# Fitting a nanobody to a cyanobacterial peptidase S1

A tyrosine that sits beside a tryptophan in a surface loop is the landmark of this site on peptidase S1 from Cyanophyceae. Around it lie strands rich in serine and glycine, an aspartate, and a second tyrosine on another loop. The binder was a nanobody, a single antibody domain whose three variable loops (CDR1, CDR2 and CDR3) rest on a framework.

Target sequence, possibly one domain of the protein: MKTLKYWLAVPTTLAVLLTNIAGVRSQQQIALTPGFNDPMTLTGTSGDSNCGKMAATASHVITLGDNFSYLRFTVDSQGGQPILLIKGPNGSSSCVQSDEFSGSTITDSGYWNAGTYSLYIGDRTGSQRNYSLSITQQQ

Starting nanobody: EVQLVESGGGLVQTGDSLRLSCAASGSIPSDSSMAWFRQAPGKQRELVARVSSRGYPMYADFAKVRFTISRDTAKQTVYLQMSSLRPEDTAVYYCAVFSPLGPYWGQGTQVTVSS

Folding the sequences together gives this model.
């Protein structure tokens, strides 16, 4: 497991139980249950993905430990044209792209099954752009 | 108030297909997902499939091969195309909308699959 190497003290040494992610650090693999510190914010730099092409490595891998009645994923790429490609269990996928109405902020929200999701964040221009990804159950 | 009206249920035979429809009669939030759940007698209600506000489908394991969810955002309508139906698919099928304002549920439509 690739982890935050300085604070793991448990025998299992699997994913560190992070109850409060307040920083801007990007986490490769994250597990969420309905009690997670809401909102969760992740950051990164857009990769080589678009709706027809996955980058070699997912920007984020998120495991939902339970069904969520409502989650909103929001990508904000200041001055960019973000793309969010989501690969879910059993080959399901979707792609959300910015357009002239959304600007540099895109969302995908609603009901989400438990399972593992790979998120690929790109930019329509092909440029590398810094982004924030917000995940929330709240209005 | 938002009301959800399911249609398309009925009695069919093993191997048949059915298409369920569910239309919302009021405005739903644009970030809502739409879903189908089912409940057989004596069982808990279970997700069949949902489609996110941007068209991202998700399926329960039992549905992923035989069922297809889709939505028409302009009509605020969700569909469930069911194929290769089996007697264990017999249930009341419920339409649902999930949004930050809470879930909305339809009254359900009965699907009965005879041997």
């Amino acid at each position: 497991m690739k982890t935050l190497k300085y604070w793991l003290a448990v025998p299992t040494t699997l994913a560190v139980l992070l109850t409060n992610i307040a920083g801007v650090r990007s986490q490769q693999q994250i597990a969420l249950t309905p009690g997670f510190n809401d909102p969760m914010t992740l950051t990164g730099t857009s990769g080589d993905s678009n709706c027809g092409k996955m980058a070699a490595t997912a920007s984020h891998v998120i495991t939902l430990g339970d069904n969520f009645s409502y989650l909103r994923f929001t990508v904000d790429s200041q001055g960019g044209q973000p793309i969010l490609l989501i690969k879910g269990p059993n080959g399901s996928s979707s792609c959300v792209q910015s357009d002239e109405f959304s600007g540099s902020t895109i969302t995908d929200s609603g009901y989400w099954n438990a399972g593992t999701y790979s998120l690929y964040i790109g930019d329509r221009t092909g440029s590398q752009r810094n982004y924030s990804l917000s995940i929330t159950q709240q209005q | 108030e938002v009301q959800l009206v399911e249609s398309g249920g009925g009695l069919v035979q093993t191997g048949d297909s059915l298409r369920l429809s569910c239309a919302a009669s009021g405005s739903i939030p644009s970030d809502s997902s739409m879903a189908w759940f089912r409940q057989a007698p004596g069982k808990q209600r279970e997700l069949v499939a949902r489609v996110s506000s941007r068209g991202y489908p998700m399926y329960a394991d039992f549905a992923k091969v035989r069922f297809t969810i889709s939505r028409d955002t302009a009509k605020q309508t969700v569909y469930l195309q069911m194929s290769s139906l089996r007697p264990e698919d017999t249930a009341v099928y419920y339409c649902a909308v999930f949004s930050p304002l809470g879930p909305y549920w339809g009254q359900g439509t009965q699907v009965t699959v005879s041997s």

Residues are numbered sequentially along each chain, without an antibody numbering scheme. Every structure and outcome here was computed by a predictive model, and none was measured at the bench.

In the starting model, the nanobody's CDR2 lay against the target's strands, while CDR1 and CDR3 reached the target's Tyr70 and Tyr111. Each trial mutated the working design, meaning the best design up to that point, and was compared with it.

## Trial 1: Leu101Ser

Leu101, in the nanobody's CDR3, only grazed the target's Gln139. Replacing it with serine was predicted to boost binding, and the mutation entered the working design.

Ser101 held no lasting contact with the target. Elsewhere, hydrogen bonds appeared from the nanobody's Asp31 backbone to target Tyr70 and from its Lys64 to the backbone of target Gly91. A small polar residue may suit a position where leucine had little to bury against, although any benefit seems to have been indirect.

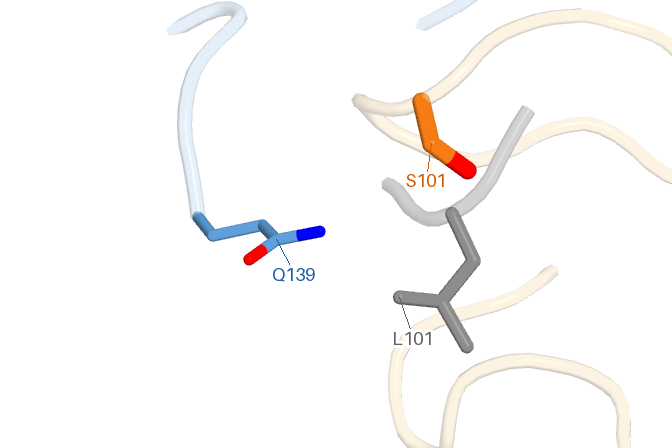
Leu101Ser is shown near target Gln139, with the old side chain in gray, the new one in orange and the target in blue. In every panel, a dashed line is a polar contact in that particular model; a bond that most other predictions lack is treated as absent in the text.

## Trial 2: Arg54Phe

Arg54 of CDR2, here changed to phenylalanine, lightly brushed the target's Phe101, Ser102 and Thr107. Predicted binding was much weaker, and arginine stayed.

The model could not place the variant with confidence. Such faint contacts do not explain the loss, but a flexible, positive side chain may suit the neighborhood of target Asp108 better than a rigid ring.

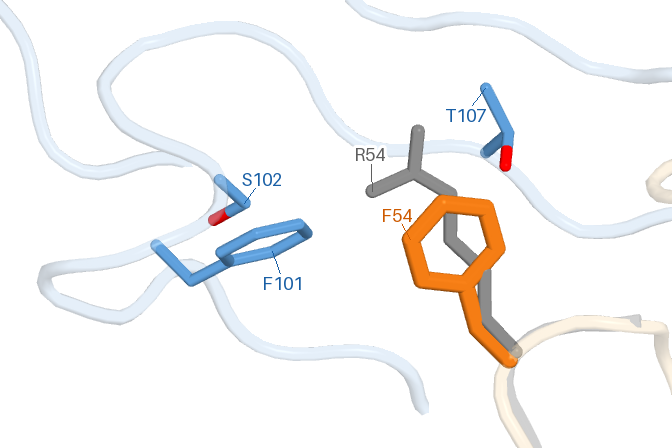
Arg54Phe is overlaid on the earlier design's pose, beside target Phe101, Ser102 and Thr107.

## Trial 3: Arg50Asp and Pro100Ser

Arg50 of CDR2 formed a salt bridge with target Asp108, hydrogen-bonded to the backbone of Tyr111 and rested against Trp112. Pro100 of CDR3 touched target Tyr70, Gln138 and Gln139. With aspartate and serine in their places, the nanobody was predicted to bind far better, and both mutations were carried forward.

The pose shifted. Asp50 lay against target Tyr111, while Ser100 stayed on Tyr70 and Gln139 and hydrogen-bonded to the latter. The nanobody's Ser33 gained contacts with target Gly110 and the Tyr111 backbone, and its Leu47 reached Asn113. Some interactions disappeared, including a salt bridge from nanobody Asp31 to target Arg72.

Giving up salt bridges can evidently accompany a better predicted fit. Removing the long arginine may have let the nanobody settle around Tyr111, but neither mutation was isolated.

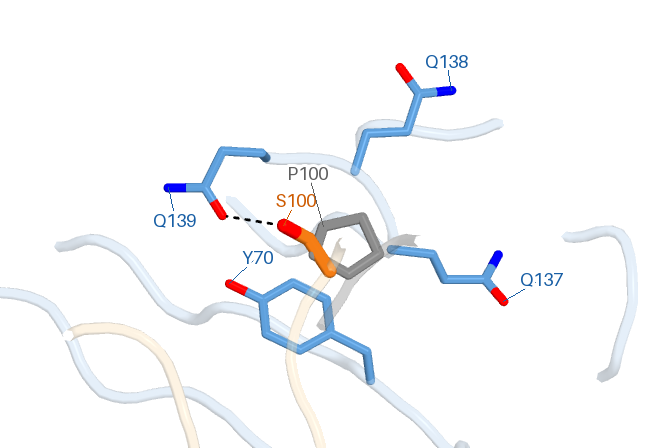
Pro100Ser is shown with target Tyr70, Gln137, Gln138 and Gln139.

## Trial 4: Ser99Asp

Ser99 of CDR3 made only glancing contact with target Tyr70. Aspartate here was predicted to diminish binding and was not adopted.

Asp99 just reached target Ser69 and Tyr70. The nanobody's Ser100 gained contact with Gln138, but its Leu47 lost Asn113. The new charge found no partner, so it may have carried a desolvation cost with nothing in return.

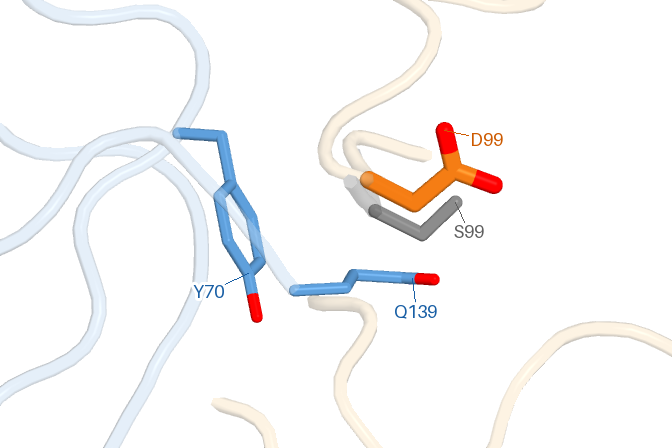
Ser99Asp is shown near target Tyr70 and Gln139.

## Trial 5: Asp31Ser and Ser33Arg

Both mutations fell in CDR1. Asp31 leaned on target Tyr70 and hydrogen-bonded to it, while its backbone bonded to Ser109. Ser33 sat against target Gly110 and bonded to the Tyr111 backbone. Predicted binding was sharply reduced, and the pair was discarded.

No reliable pose emerged. Arginine may be too large for a position so close to the target's main chain, though losing the aspartate could also have been responsible.

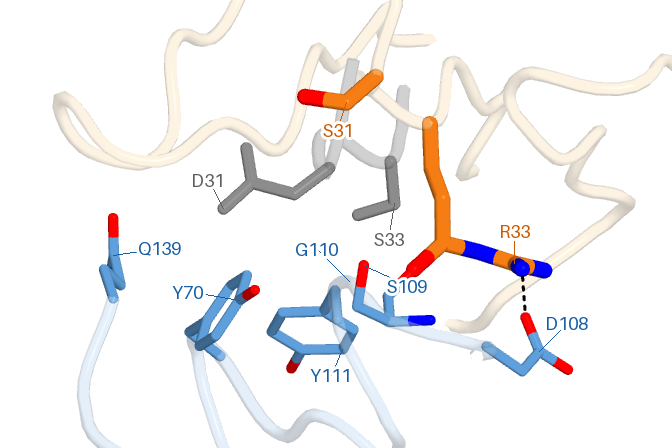
Asp31Ser and Ser33Arg are shown with target Tyr70, Asp108, Ser109, Gly110 and Tyr111.

## Trial 6: Asp50Phe and Tyr56Glu

In CDR2, Asp50 touched target Tyr111. Tyr56 nestled among target Ile86, Ser92, Ser93, Ser94, Trp112 and Tyr117, and hydrogen-bonded to the Gly88 backbone. The double mutant was predicted to bind far worse, leaving the working design as it was.

Its placement on the target was uncertain. Glutamate would put a charge into a partly hydrophobic patch and could not reproduce the ring's broad packing. Phenylalanine at position 50 might also have crowded Tyr111.

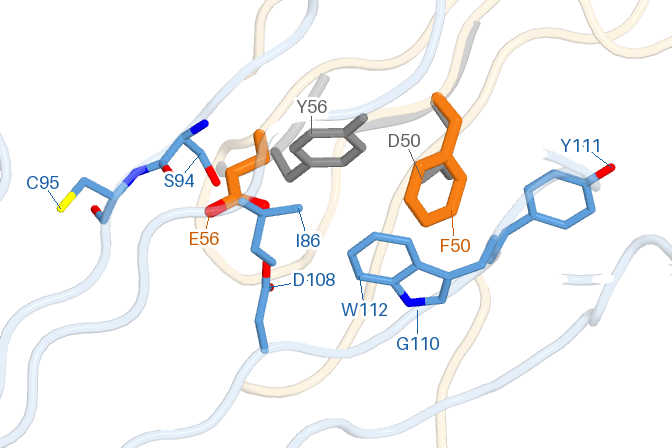
Asp50Phe and Tyr56Glu are overlaid on the earlier design's pose, near target Ile86, Ser94, Tyr111 and Trp112.

## Trial 7: Ser52Asn and Met58Leu

Ser52 of CDR2 hydrogen-bonded to target Asp108, and Met58 in the same loop stretched across Tyr111, Trp112 and Asn113. Asparagine and leucine together made predicted binding much weaker, and neither was kept.

Asn52 bonded to target Ser94 instead, and Leu58 retained Tyr111 and Asn113 but lost Trp112. The nanobody's Ser53 also lost its hydrogen bonds to target Ser109, including the one joining the two backbones. Either mutation could have pulled CDR2 out of register with that strand.

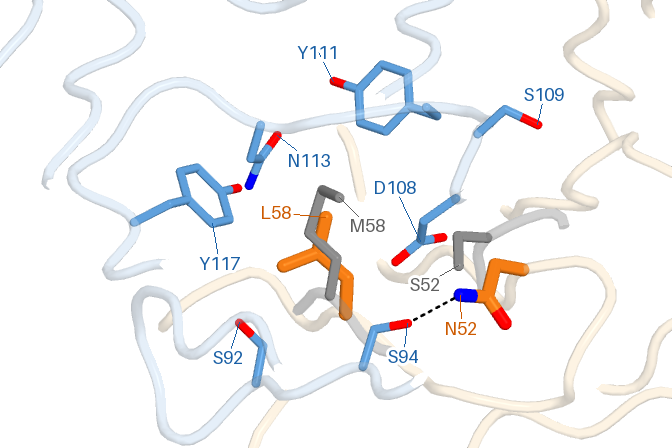
Ser52Asn and Met58Leu are shown with target Ser94, Asp108, Ser109, Tyr111 and Asn113.

## Trial 8: Pro57Ala

Pro57 of CDR2 hydrogen-bonded to target Ser92 through its backbone. With alanine there, predicted binding was reduced, so proline remained.

Ala57 preserved that bond, although the nanobody's Leu47 lost contact with target Asn113. Proline restricts backbone rotation, and its value may lie in holding the neighboring Tyr56 and Met58 in position.

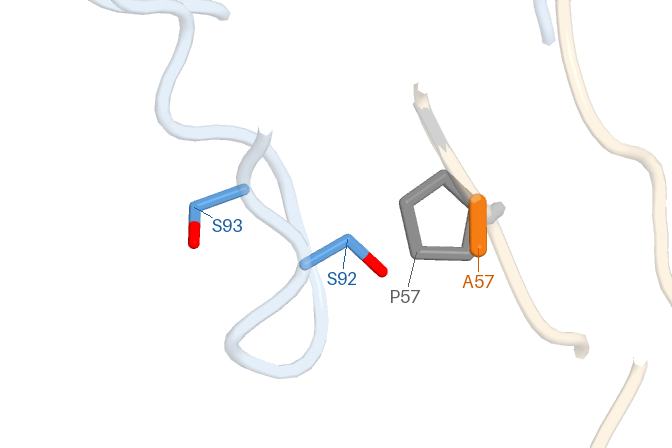
Pro57Ala is shown beside target Ser92 and Ser93.

## Trial 9: Ser52Lys

Ser52, the CDR2 partner of target Asp108, was now mutated alone to lysine. Predicted binding was essentially unchanged, and the working design kept serine.

Lys52 lay along target Asp108 and Trp112 and bonded to the Tyr111 backbone. The nanobody's Ser53, Gly55 and Tyr56 gained contacts, while Asp50, Met58 and Lys64 lost some. These changes apparently balanced out. Position 52 could therefore accept a long side chain, and size alone was unlikely to explain trial 7.

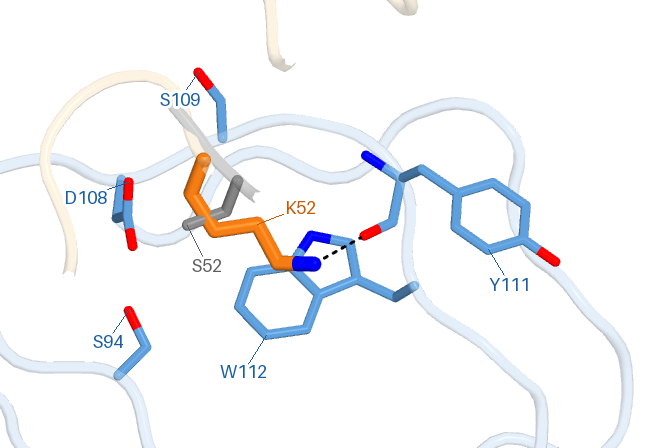
Ser52Lys is shown with target Ser94, Asp108, Ser109, Tyr111 and Trp112.

## Trial 10: Ser32Gly and Tyr59Phe

Ser32 of CDR1 skimmed target Ser109, and Tyr59 of CDR2 bonded through its backbone to target Asn90. Glycine and phenylalanine improved predicted binding, and both joined the working design.

Gly32 and Phe59 made the same contacts as their predecessors, so the contacts do not account for the gain. Glycine might have eased the shape of CDR1, but the two effects could not be separated.

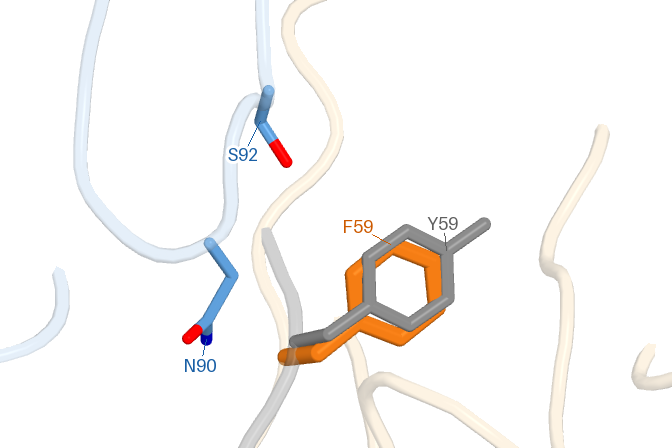
Tyr59Phe is shown near target Asn90 and Ser92.

## Trial 11: Ser100Thr

Ser100 of CDR3 rested against target Tyr70 and Gln139. Threonine left predicted binding about the same and was not retained.

Thr100 touched the same residues, suggesting that its extra methyl group was accommodated but added little.

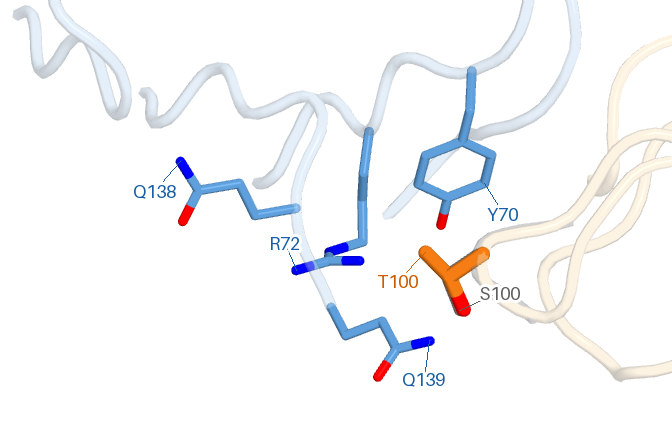
Ser100Thr is shown with target Tyr70, Arg72, Gln138 and Gln139.

## Trial 12: Pro57Ser

Pro57, with its backbone bond to target Ser92, was next changed to serine. The variant was predicted to bind worse and was set aside.

The bond survived, as it had with alanine. Since a polar and a nonpolar replacement both fell short, the rigidity of proline was the likelier asset.

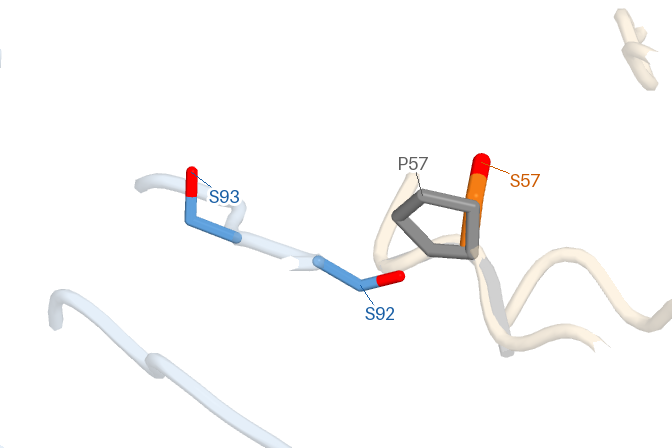
Pro57Ser is shown beside target Ser92 and Ser93.

## Trial 13: Asp31Glu and Phe98Asp

Asp31 of CDR1 engaged target Tyr70 and Ser109, while Phe98 of CDR3 lay against target Ser69 and Tyr111. Glutamate and aspartate were predicted to diminish binding greatly, and both were dropped.

The model found no dependable arrangement for the complex. Replacing a ring with a charge beside Tyr111 was a plausible cause, but the longer glutamate might also have disturbed the bond to Tyr70.

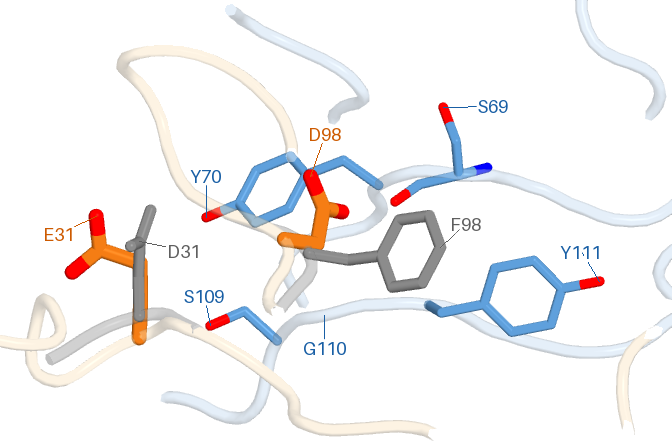
Asp31Glu and Phe98Asp are overlaid on the earlier design's pose, near target Ser69, Tyr70, Ser109 and Tyr111.

## Trial 14: Ser100Phe

Ser100, still against target Tyr70 and Gln139, was exchanged for phenylalanine. Predicted binding held roughly steady, and serine stayed.

Phe100 kept both contacts and added target Gln138. The position probably lies at an open rim, where a large ring fits without contributing much.

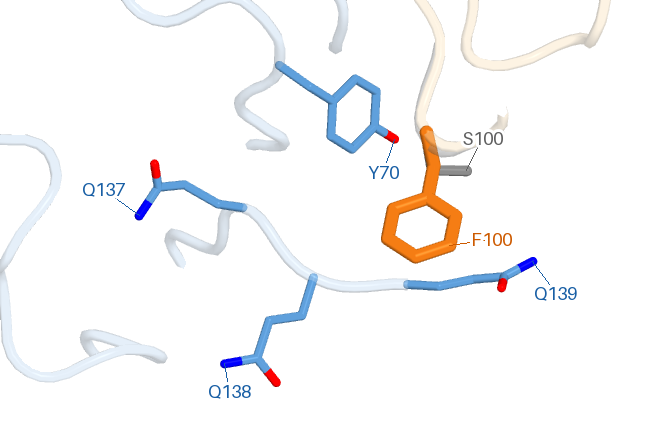
Ser100Phe is shown with target Tyr70, Gln137, Gln138 and Gln139.

## Trial 15: Ser53Ala and Ser100Ala

Ser53 of CDR2 hydrogen-bonded to target Asp108 and Ser109, including a backbone-to-backbone bond with Ser109. Ser100 of CDR3 touched target Tyr70 and Gln139. With alanine at both positions, predicted binding was about unchanged, and the serines were kept.

Ala53 bonded through its backbone to Asp108 and preserved the main-chain pairing with Ser109. Ala100 kept the serine's contacts, and the nanobody's Pro57 gained packing against target Ser92. Both hydroxyls thus appeared dispensable while the backbone pairing held.

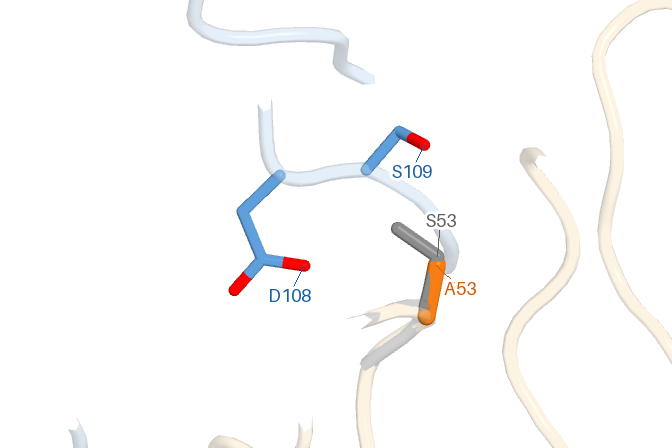
Ser53Ala is shown beside target Asp108 and Ser109.

## The resulting design

The best design was the one formed in trial 10, carrying Ser32Gly, Arg50Asp, Tyr59Phe, Pro100Ser and Leu101Ser. It was predicted to bind far better than the starting nanobody, with a confidently modelled interface.

Final nanobody: EVQLVESGGGLVQTGDSLRLSCAASGSIPSDGSMAWFRQAPGKQRELVADVSSRGYPMFADFAKVRFTISRDTAKQTVYLQMSSLRPEDTAVYYCAVFSSSGPYWGQGTQVTVSS

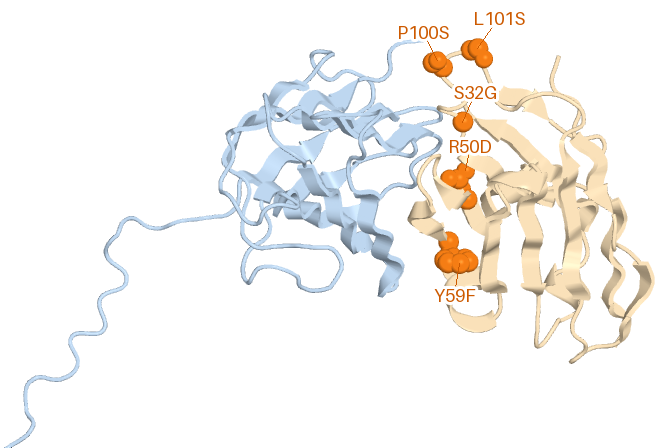
The final complex is shown with the target in pale blue, the nanobody in pale orange and the side chains that differ from the start as orange spheres.

## What this target wants from a binder

The predictions favor a binder that surrounds the target's Tyr111 with hydrophobic side chains, here Phe37, Leu47, Met58 and Phe98, alongside a short Asp50. They also favor an aromatic Tyr56 in the patch formed by target Ile86, Trp112 and Tyr117. On the polar side, the binder's Asp31 meets target Tyr70, a small Ser33 approaches Gly110, and the backbone at position 53 pairs with Ser109. Much of this picture rests on modelled contacts and paired mutations, so individual contributions remain uncertain.

Single mutations support keeping the binder's Arg54 and Pro57, and choosing serine over leucine at 101. Position 100 accepted small and large uncharged residues alike, and position 52 accepted serine or lysine. The predictions argue against phenylalanine at 54 and aspartate at 99. More tentatively, they disfavor bulk at 33, acids in place of the rings at 56 and 98, and changes that pull CDR2 away from the target's Ser109.